The nanobody covered a mainly helical surface of the cell division protein ZapA from Chitinophagia, where charged and polar side chains alternate with hydrophobic ones. All structures and binding effects described here were computed rather than measured.

Target sequence: MSDNLIDTPENMIPVNILIADRNYRVKISPKDEEAVRKTAALINQKMVEFKSMYAGSDTQDYISMVLLWFTTEQQQNGQKLYELESIQAQIDSMTTAIDKVLVNTNL

Starting nanobody: EVQLQASGGGLVQAGGSLRLSCAASRSVSDLVSLGWYRQAPGKQRELVASIYFNDGTLYPDSVKGRFAISRDNAENTVYLQMNSLKPEDTAVYYCNTVDEYTNSFWGQGTQVTVSS

The predicted pose of the binder on its target:
């Protein structure tokens, strides 16, 4: 017997998402709507930019360029996120060491 | 609707530098894309630089390494730092933004003239 009431997802809402020249009706969580819209708009803008830079290509070529660009950016963002997490861990370690000194000297 | 005000153009010698500014009427942190385009007389408008909500950037080869786009979310302003300017960079420069619904908004142009 599953008691998934705590894990029950929010109600999904239907939204229309424009990608290139085509609308897609998708159901998403309301908390994700802004991120999905911004991502779709970014894809659309990248296609506009690539069309202005690389004439003579078809829609599939532009989609492939956007996919490659986005995948490459995610790889670079993953490295930046790792560096930020390392810095946060250093800050947390320094905070712990300072607290330990304060407790030990608070006689 | 987003209103954009571009400024910072002028006359500069080849090899010099200029910084363009674009003030937005809406928070630039909420916009999907902010960019600079340019149009020389008799030519089509072309992309110069873009910055996205995730801080990714894009530059065409003609300006890569010489121009840098940045934004200041506190000032709702986007900048284009232009270095090593060439006479070919002479154009009217326009700032542009795209919202989460793919609506595009344009500022007034600012003239950049690079003398040899």
């Amino acid at each position: 017997m599953s008691d998934n009431l705590i894990d029950t997802p929010e109600n999904m809402i239907p939204v229309n998402i424009l990608i290139a020249d085509r609308n897609y009706r998708v159901k998403i969580s309301p908390k994700d709507e802004e991120a999905v819209r911004k991502t779709a708009a970014l894809i659309n803008q990248k296609m506009v930019e690539f069309k202005s830079m690389y004439a003579g290509s078809d829609t599939q070529d532009y989609i492939s360029m956007v996919l490659l660009w986005f995948t490459t950016e995610q790889q670079q963002n993953g490295q930046k996120l790792y560096e930020l997490e390392s810095i946060q861990a250093q800050i947390d370690s320094m905070t712990t060491a300072i607290d330990k000194v304060l407790v030990n000297t608070n006689l | 609707e987003v209103q954009l005000q571009a400024s910072g153009g002028g006359l500069v010698q080849a090899g010099g530098s200029l910084r363009l500014s674009c003030a937005a009427s809406r928070s630039v942190s909420d916009l999907v894309s902010l960019g600079w385009y340019r149009q020389a007389p008799g030519k089509q408008r072309e992309l110069v630089a873009s910055i996205y909500f995730n801080d990714g950037t894009l530059y065409p080869d003609s300006v890569k390494g010489r121009f840098a786009i940045s934004r200041d979310n506190a000032e709702n302003t986007v900048y284009l730092q232009m270095n090593s300017l060439k006479p070919e960079d002479t154009a009217v420069y326009y700032c542009n933004t795209v919202d989460e619904y793919t609506n595009s908004f344009w500022g007034q142009g600012t003239q950049v003239t690079v003398s040899s």

Numbering is sequential along each chain, without an antibody scheme. Binder CDR1 lay against target K38, A41 and L42, CDR2 reached from K38 to M53 and W69, and CDR3 met R37, K38, N44 and Q45. Each mutant was compared with the working design, the best found up to that point.

The first mutant was Y52F/Y101W. Binder Y52 had packed against target L42 and W69 and hydrogen-bonded to K46 and E49, while Y101 rested on R37. With these changes, engagement was predicted to be impaired. No reliable pose emerged, although phenylalanine lacks the hydroxyl that probably made those bonds.

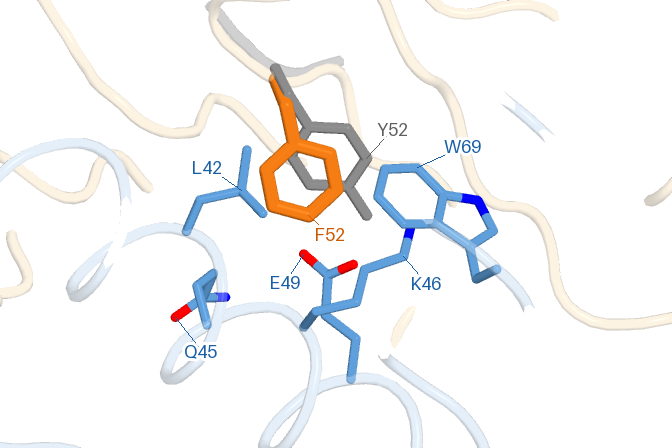
Y52F beside target L42, K46, E49 and W69, with the old side chain gray, the new one orange and target residues blue. Throughout, dashed lines are the polar contacts of just the one model drawn; a bond that most other predictions lack is treated as absent in the text.

D30E/S50H altered binder D30, which grazed target K38, and S50, which hydrogen-bonded to E49. According to the model, binding decreased sharply. Both side chains grew, but without a dependable pose neither could be blamed.

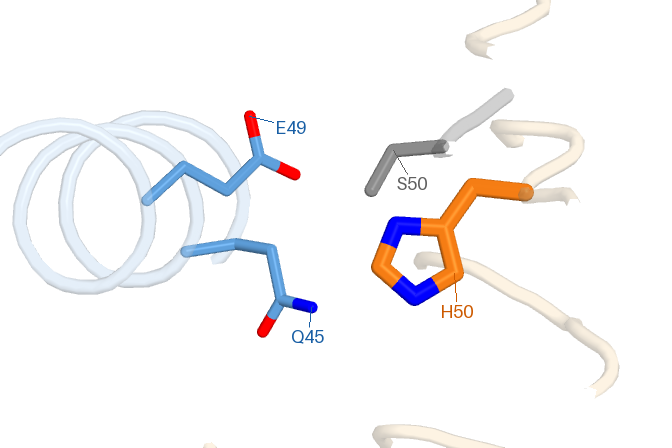
S50H with target Q45 and E49.

S50M/V98P replaced the same serine and binder V98, which lay against target Q45. The pair greatly weakened the predicted interaction and left the pose uncertain. Methionine is a poor partner for a carboxylate, and proline may have distorted CDR3.

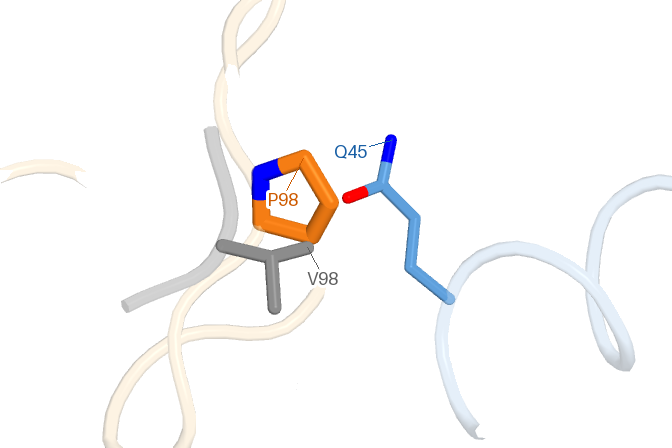
V98P with target Q45.

In F53W/T102V, the binder gave up a phenylalanine on target K38 and L42 and a threonine hydrogen-bonded to N44. The computed outcome was a decline. No trustworthy pose was found, but valine could not have supplied threonine's side-chain bond.

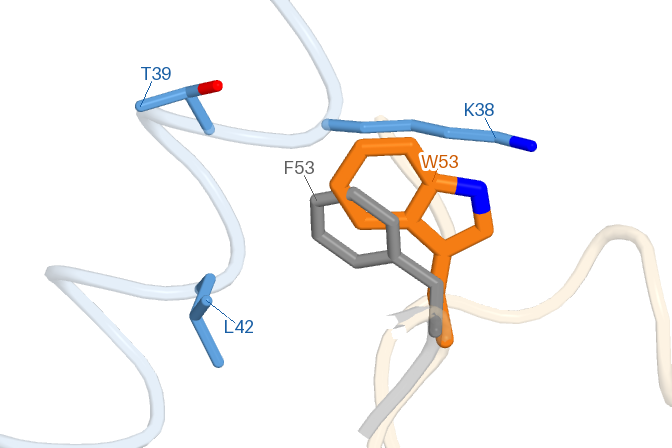
F53W with target K38, T39 and L42.

V32F/Y52I changed binder V32, nestled among target K38, A41 and L42, and the tyrosine bonded to K46 and E49. Engagement was expected to be severely impaired. The pose was unresolved; crowding at 32 and lost polarity at 52 were both plausible causes.

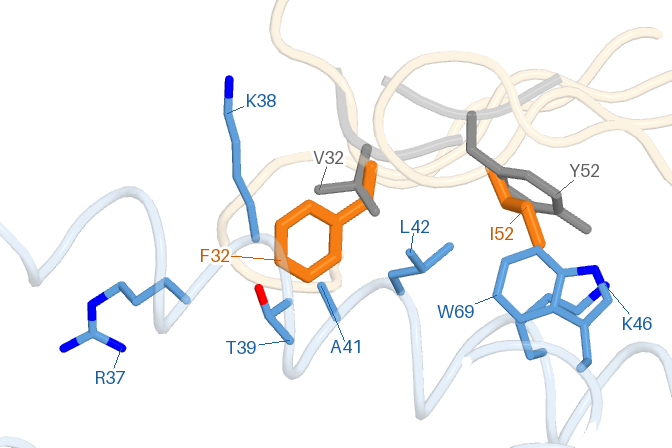
V32F/Y52I, superposed on the earlier pose, with target K38, A41, L42, K46 and W69.

S50D/Y101F altered the binder's contacts with target E49 and R37, respectively. Modelled binding fell steeply. No placement was convincing, though an aspartate facing E49 would probably have been repelled.

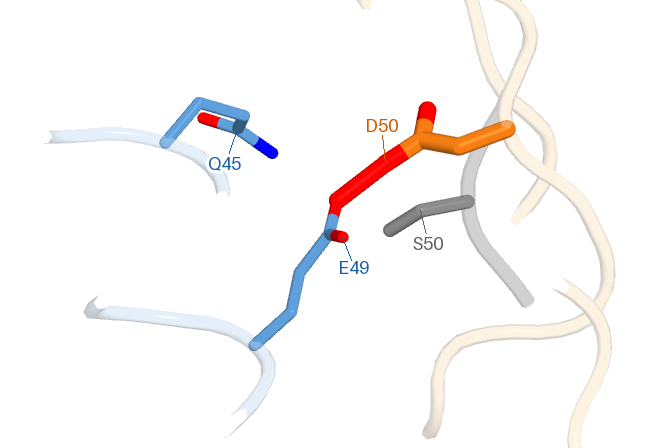
S50D with target Q45 and E49.

S33T/T102G involved binder S33, which only brushed target Q45 and E49, and the threonine bonded to N44. The predicted interaction weakened, with no reliable pose. Glycine left no side chain to meet N44, a possible explanation.

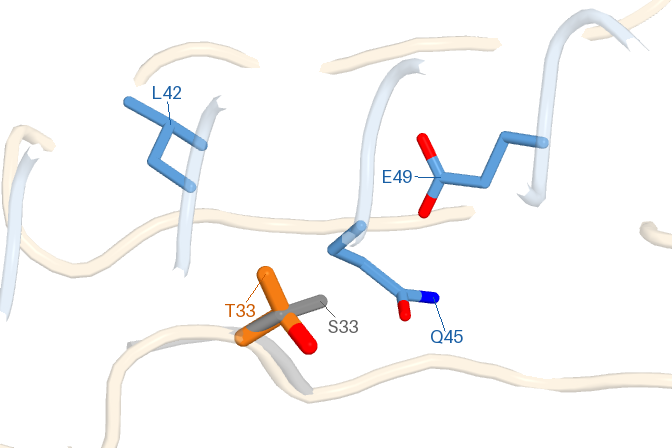
S33T, superposed on the earlier pose, with target L42, Q45 and E49.

S50R/L58P replaced the binder serine bonded to target E49 and the leucine lying across E49, F50 and M53. The computed result was a large decline, and the complex could not be modelled confidently. Arginine may have been too long despite its complementary charge, or proline may have disrupted the strand.

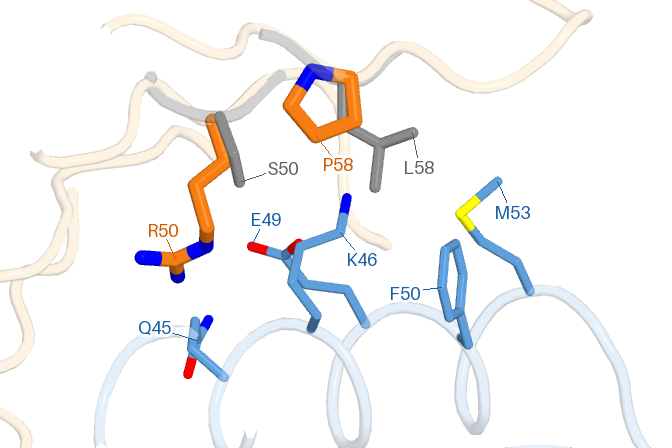
S50R/L58P, superposed on the earlier pose, with target Q45, E49, F50 and M53.

S33T/Y52H combined changes at the binder serine near target Q45 and the tyrosine spanning L42, K46, E49 and W69. Engagement was predicted to be enhanced, and this became the working design. T33 packed on Q45, while H52 kept L42 and W69 and exchanged the former hydrogen bonds for one to E73. The backbone of binder L47 also bonded to target S52. Threonine's added methyl and the compact polar ring may both have improved the fit.

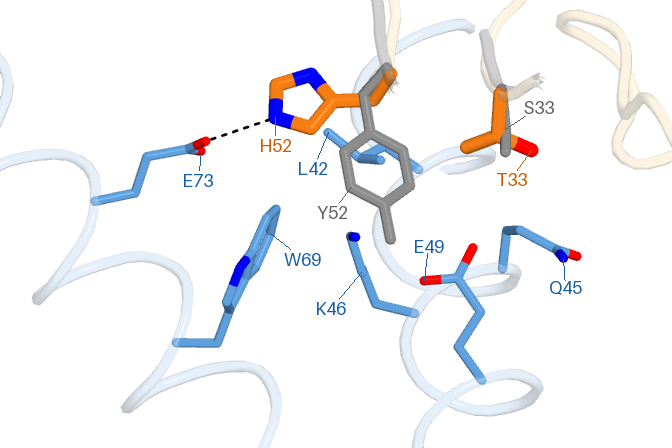
S33T/Y52H with target L42, Q45, W69 and E73.

H52R/F53W replaced that histidine, bonded to target E73, and the phenylalanine on K38 and L42. According to the model, binding decreased greatly. R52 formed a salt bridge with E73 but approached the similarly charged K46. W53 scarcely reached L42, and binder E100 lost K38. Repulsion and poorer packing probably outweighed the new bridge.

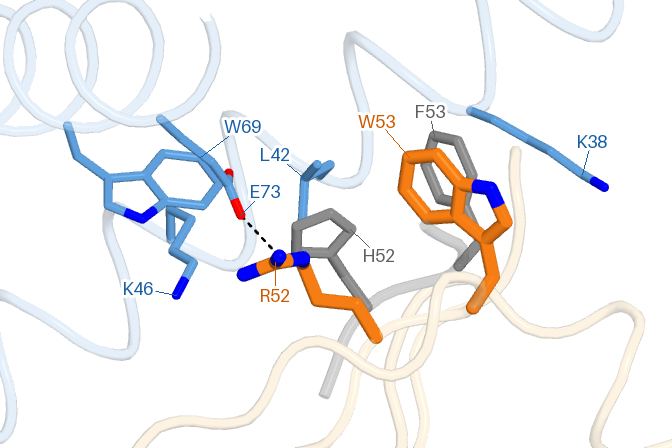
H52R/F53W with target K38, L42, K46 and E73.

G56H/V98T changed a binder glycine at the edge of target E73 and the valine on Q45. The predicted interaction was much weaker. H56 bonded to E73 and T98 to Q45, but H52 lost its own bond to E73, suggesting that the histidines competed. Added hydrogen bonds evidently did not guarantee a better design.

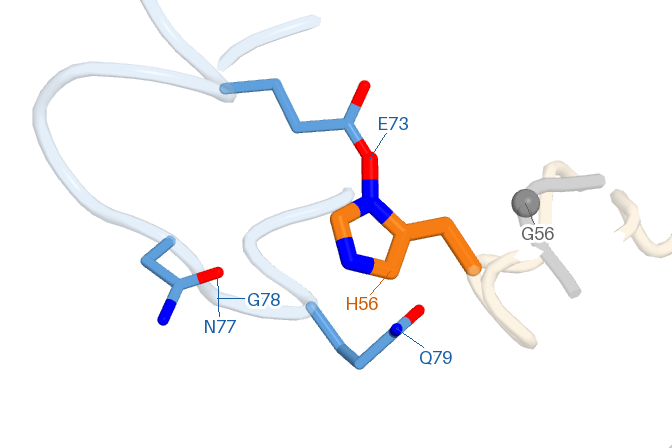
G56H with target E73, N77 and Q79.

H52Y/T102N altered the binder residues bonded to target E73 and N44. The computed outcome was a steep decline. Y52 regained its bonds to K46 and E49 but lacked W69 and E73, while N102 kept N44 and added packing on L18 and A41. Binder L47 lost target S52 and M53. These exchanges did not clearly explain so large a fall.

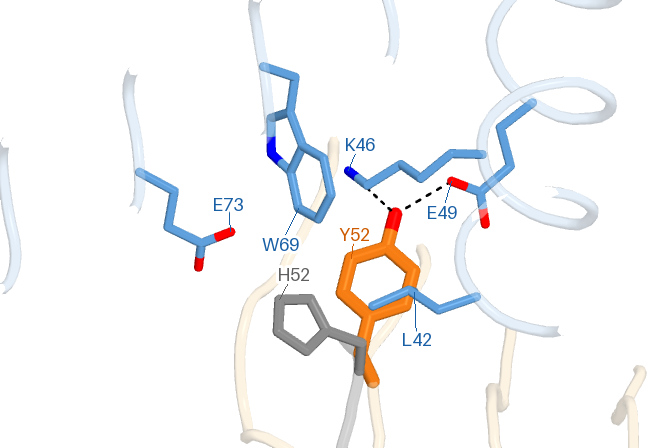
H52Y with target L42, K46, E49, W69 and E73.

H52K/L58Y replaced the binder histidine on target L42, W69 and E73 and the leucine on E49 and M53. Engagement was expected to suffer badly. No credible pose resulted, but lysine, like arginine, may have put positive charge too near K46.

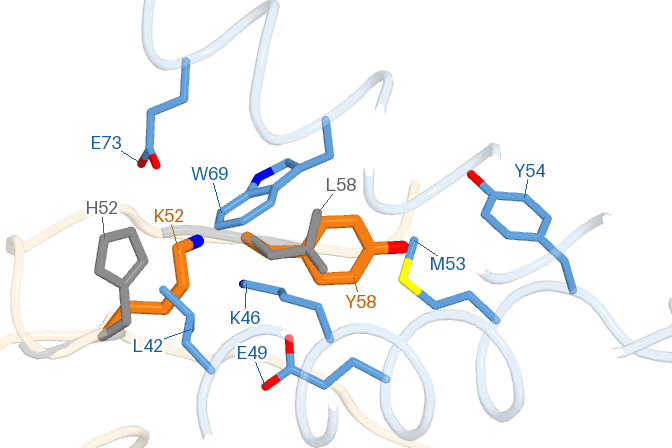
H52K/L58Y, superposed on the earlier pose, with target K46, E49, M53 and E73.

S50H/T102N changed the binder serine bonded to target E49 and the threonine bonded to N44. Modelled binding increased, and both changes were carried forward. The pose shifted: H50 packed on E49 and bonded to it, H52 also bonded to E49, and N102 reached L18 and A41 while retaining N44. This apparently compensated for framework contacts lost between binder Y37 and target Q45, and between binder L47 and target S52 and M53. Each change had earlier appeared in a much poorer mutant, so its value probably depended on the accompanying residues.

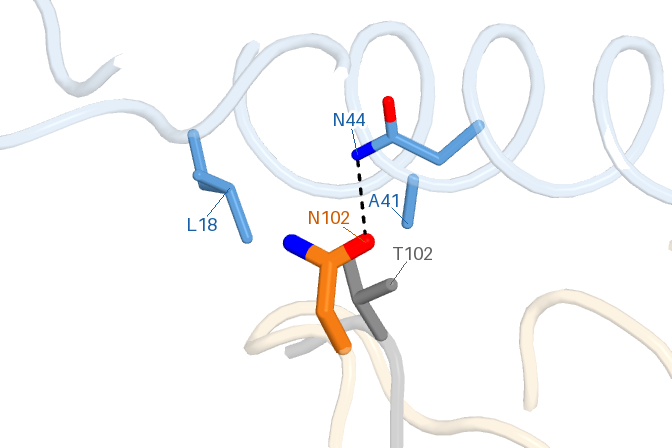
T102N with target L18, A41 and N44.

L58N/Y101E altered the binder leucine on target E49 and M53 and the tyrosine on R37. The pair weakened the predicted interaction. N58 lost M53, and E101 hardly touched R37 despite its opposite charge, suggesting that these sites needed packing surface.

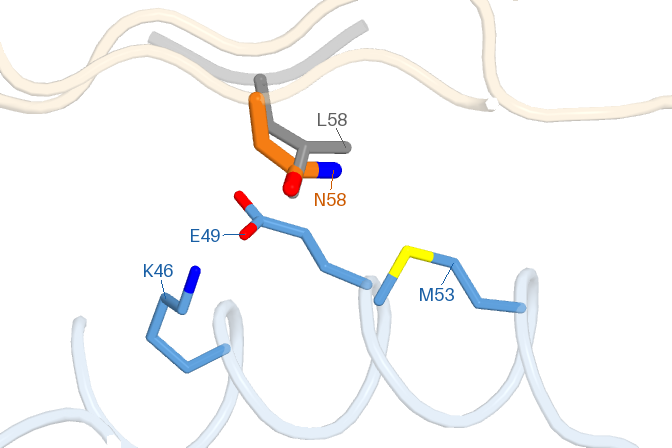
L58N with target K46, E49 and M53.

L58F/E100Y replaced the same leucine and a binder glutamate lying against target R37 and K38. The computed outcome was an improvement, giving a new working design. F58 retained E49 and M53, and Y100 extended its packing to E34. Binder H50 gained target V48, and binder D30 no longer sat close to the acidic E34. Broader aromatic packing and reduced repulsion may both have contributed.

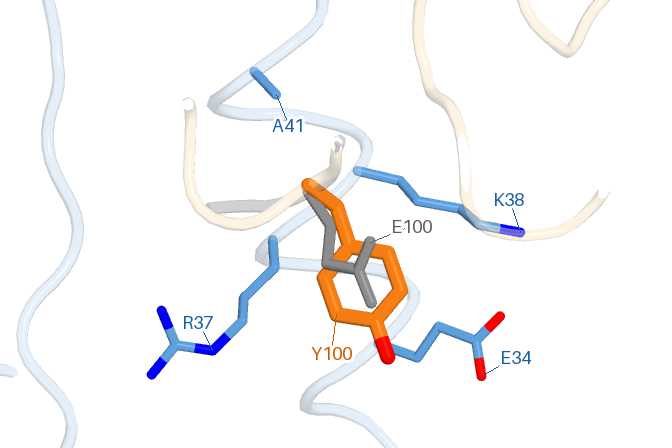
E100Y with target E34, R37, K38 and A41.

Y100K/Y101I exchanged the binder tyrosines that together covered target E34, R37 and K38. Engagement was predicted to be heavily impaired, and no reliable pose remained. Both rings were gone, and lysine would have faced an already basic patch.

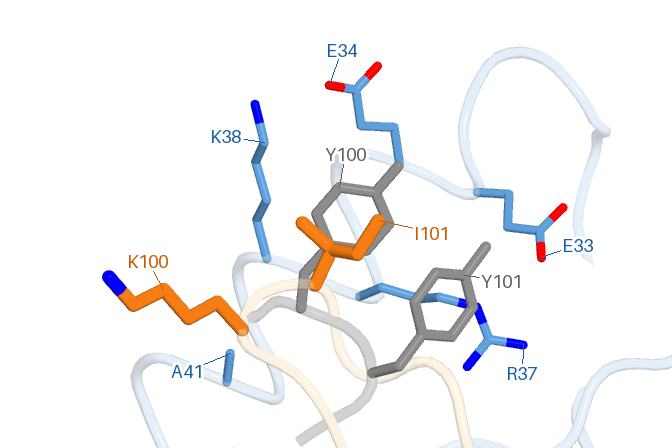
Y100K/Y101I with target E34, R37 and K38.

N54F/D99Y changed binder residues that only skimmed target L42 and A41, respectively. According to the model, binding decreased sharply. With the pose undetermined the cause was unclear, though these marginal sites may have lacked room for rings.

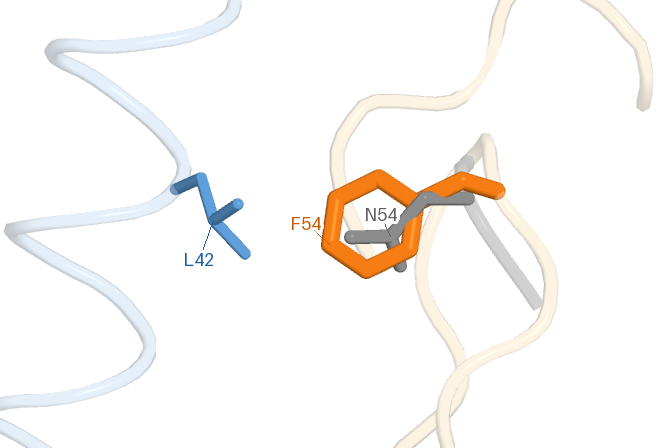
N54F, superposed on the earlier pose, with target L42.

The best design overall carried S33T/S50H/Y52H/L58F/E100Y/T102N. Its predicted binding was far better than that of the start, although its interface was modelled with only moderate confidence.

Final nanobody: EVQLQASGGGLVQAGGSLRLSCAASRSVSDLVTLGWYRQAPGKQRELVAHIHFNDGTFYPDSVKGRFAISRDNAENTVYLQMNSLKPEDTAVYYCNTVDYYNNSFWGQGTQVTVSS

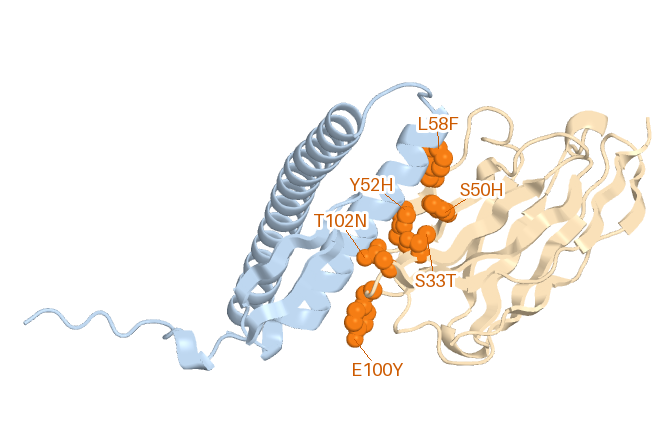
The final complex, with the target pale blue, the binder pale orange and side chains differing from the start as orange spheres.

Because changes came in pairs, individual preferences remained inferences. The predictions favored hydrophobic binder residues, V32 and F53, against target K38 and L42, with the small branched T33 and V98 on Q45. Target E49 was best served by histidines at binder 50 and 52, which could both pack and hydrogen-bond, and N44 by a small polar side chain such as N102. Aromatic rings suited the two ends of the site, with F58 on target E49 and M53, and Y100 and Y101 on the patch around R37. The predictions argued against long basic residues at 52 near target K46, acid at 50 facing E49, prolines at 58 and 98, extra bulk at 32, 53, 54 and 99, and trading the CDR3 rings for charge.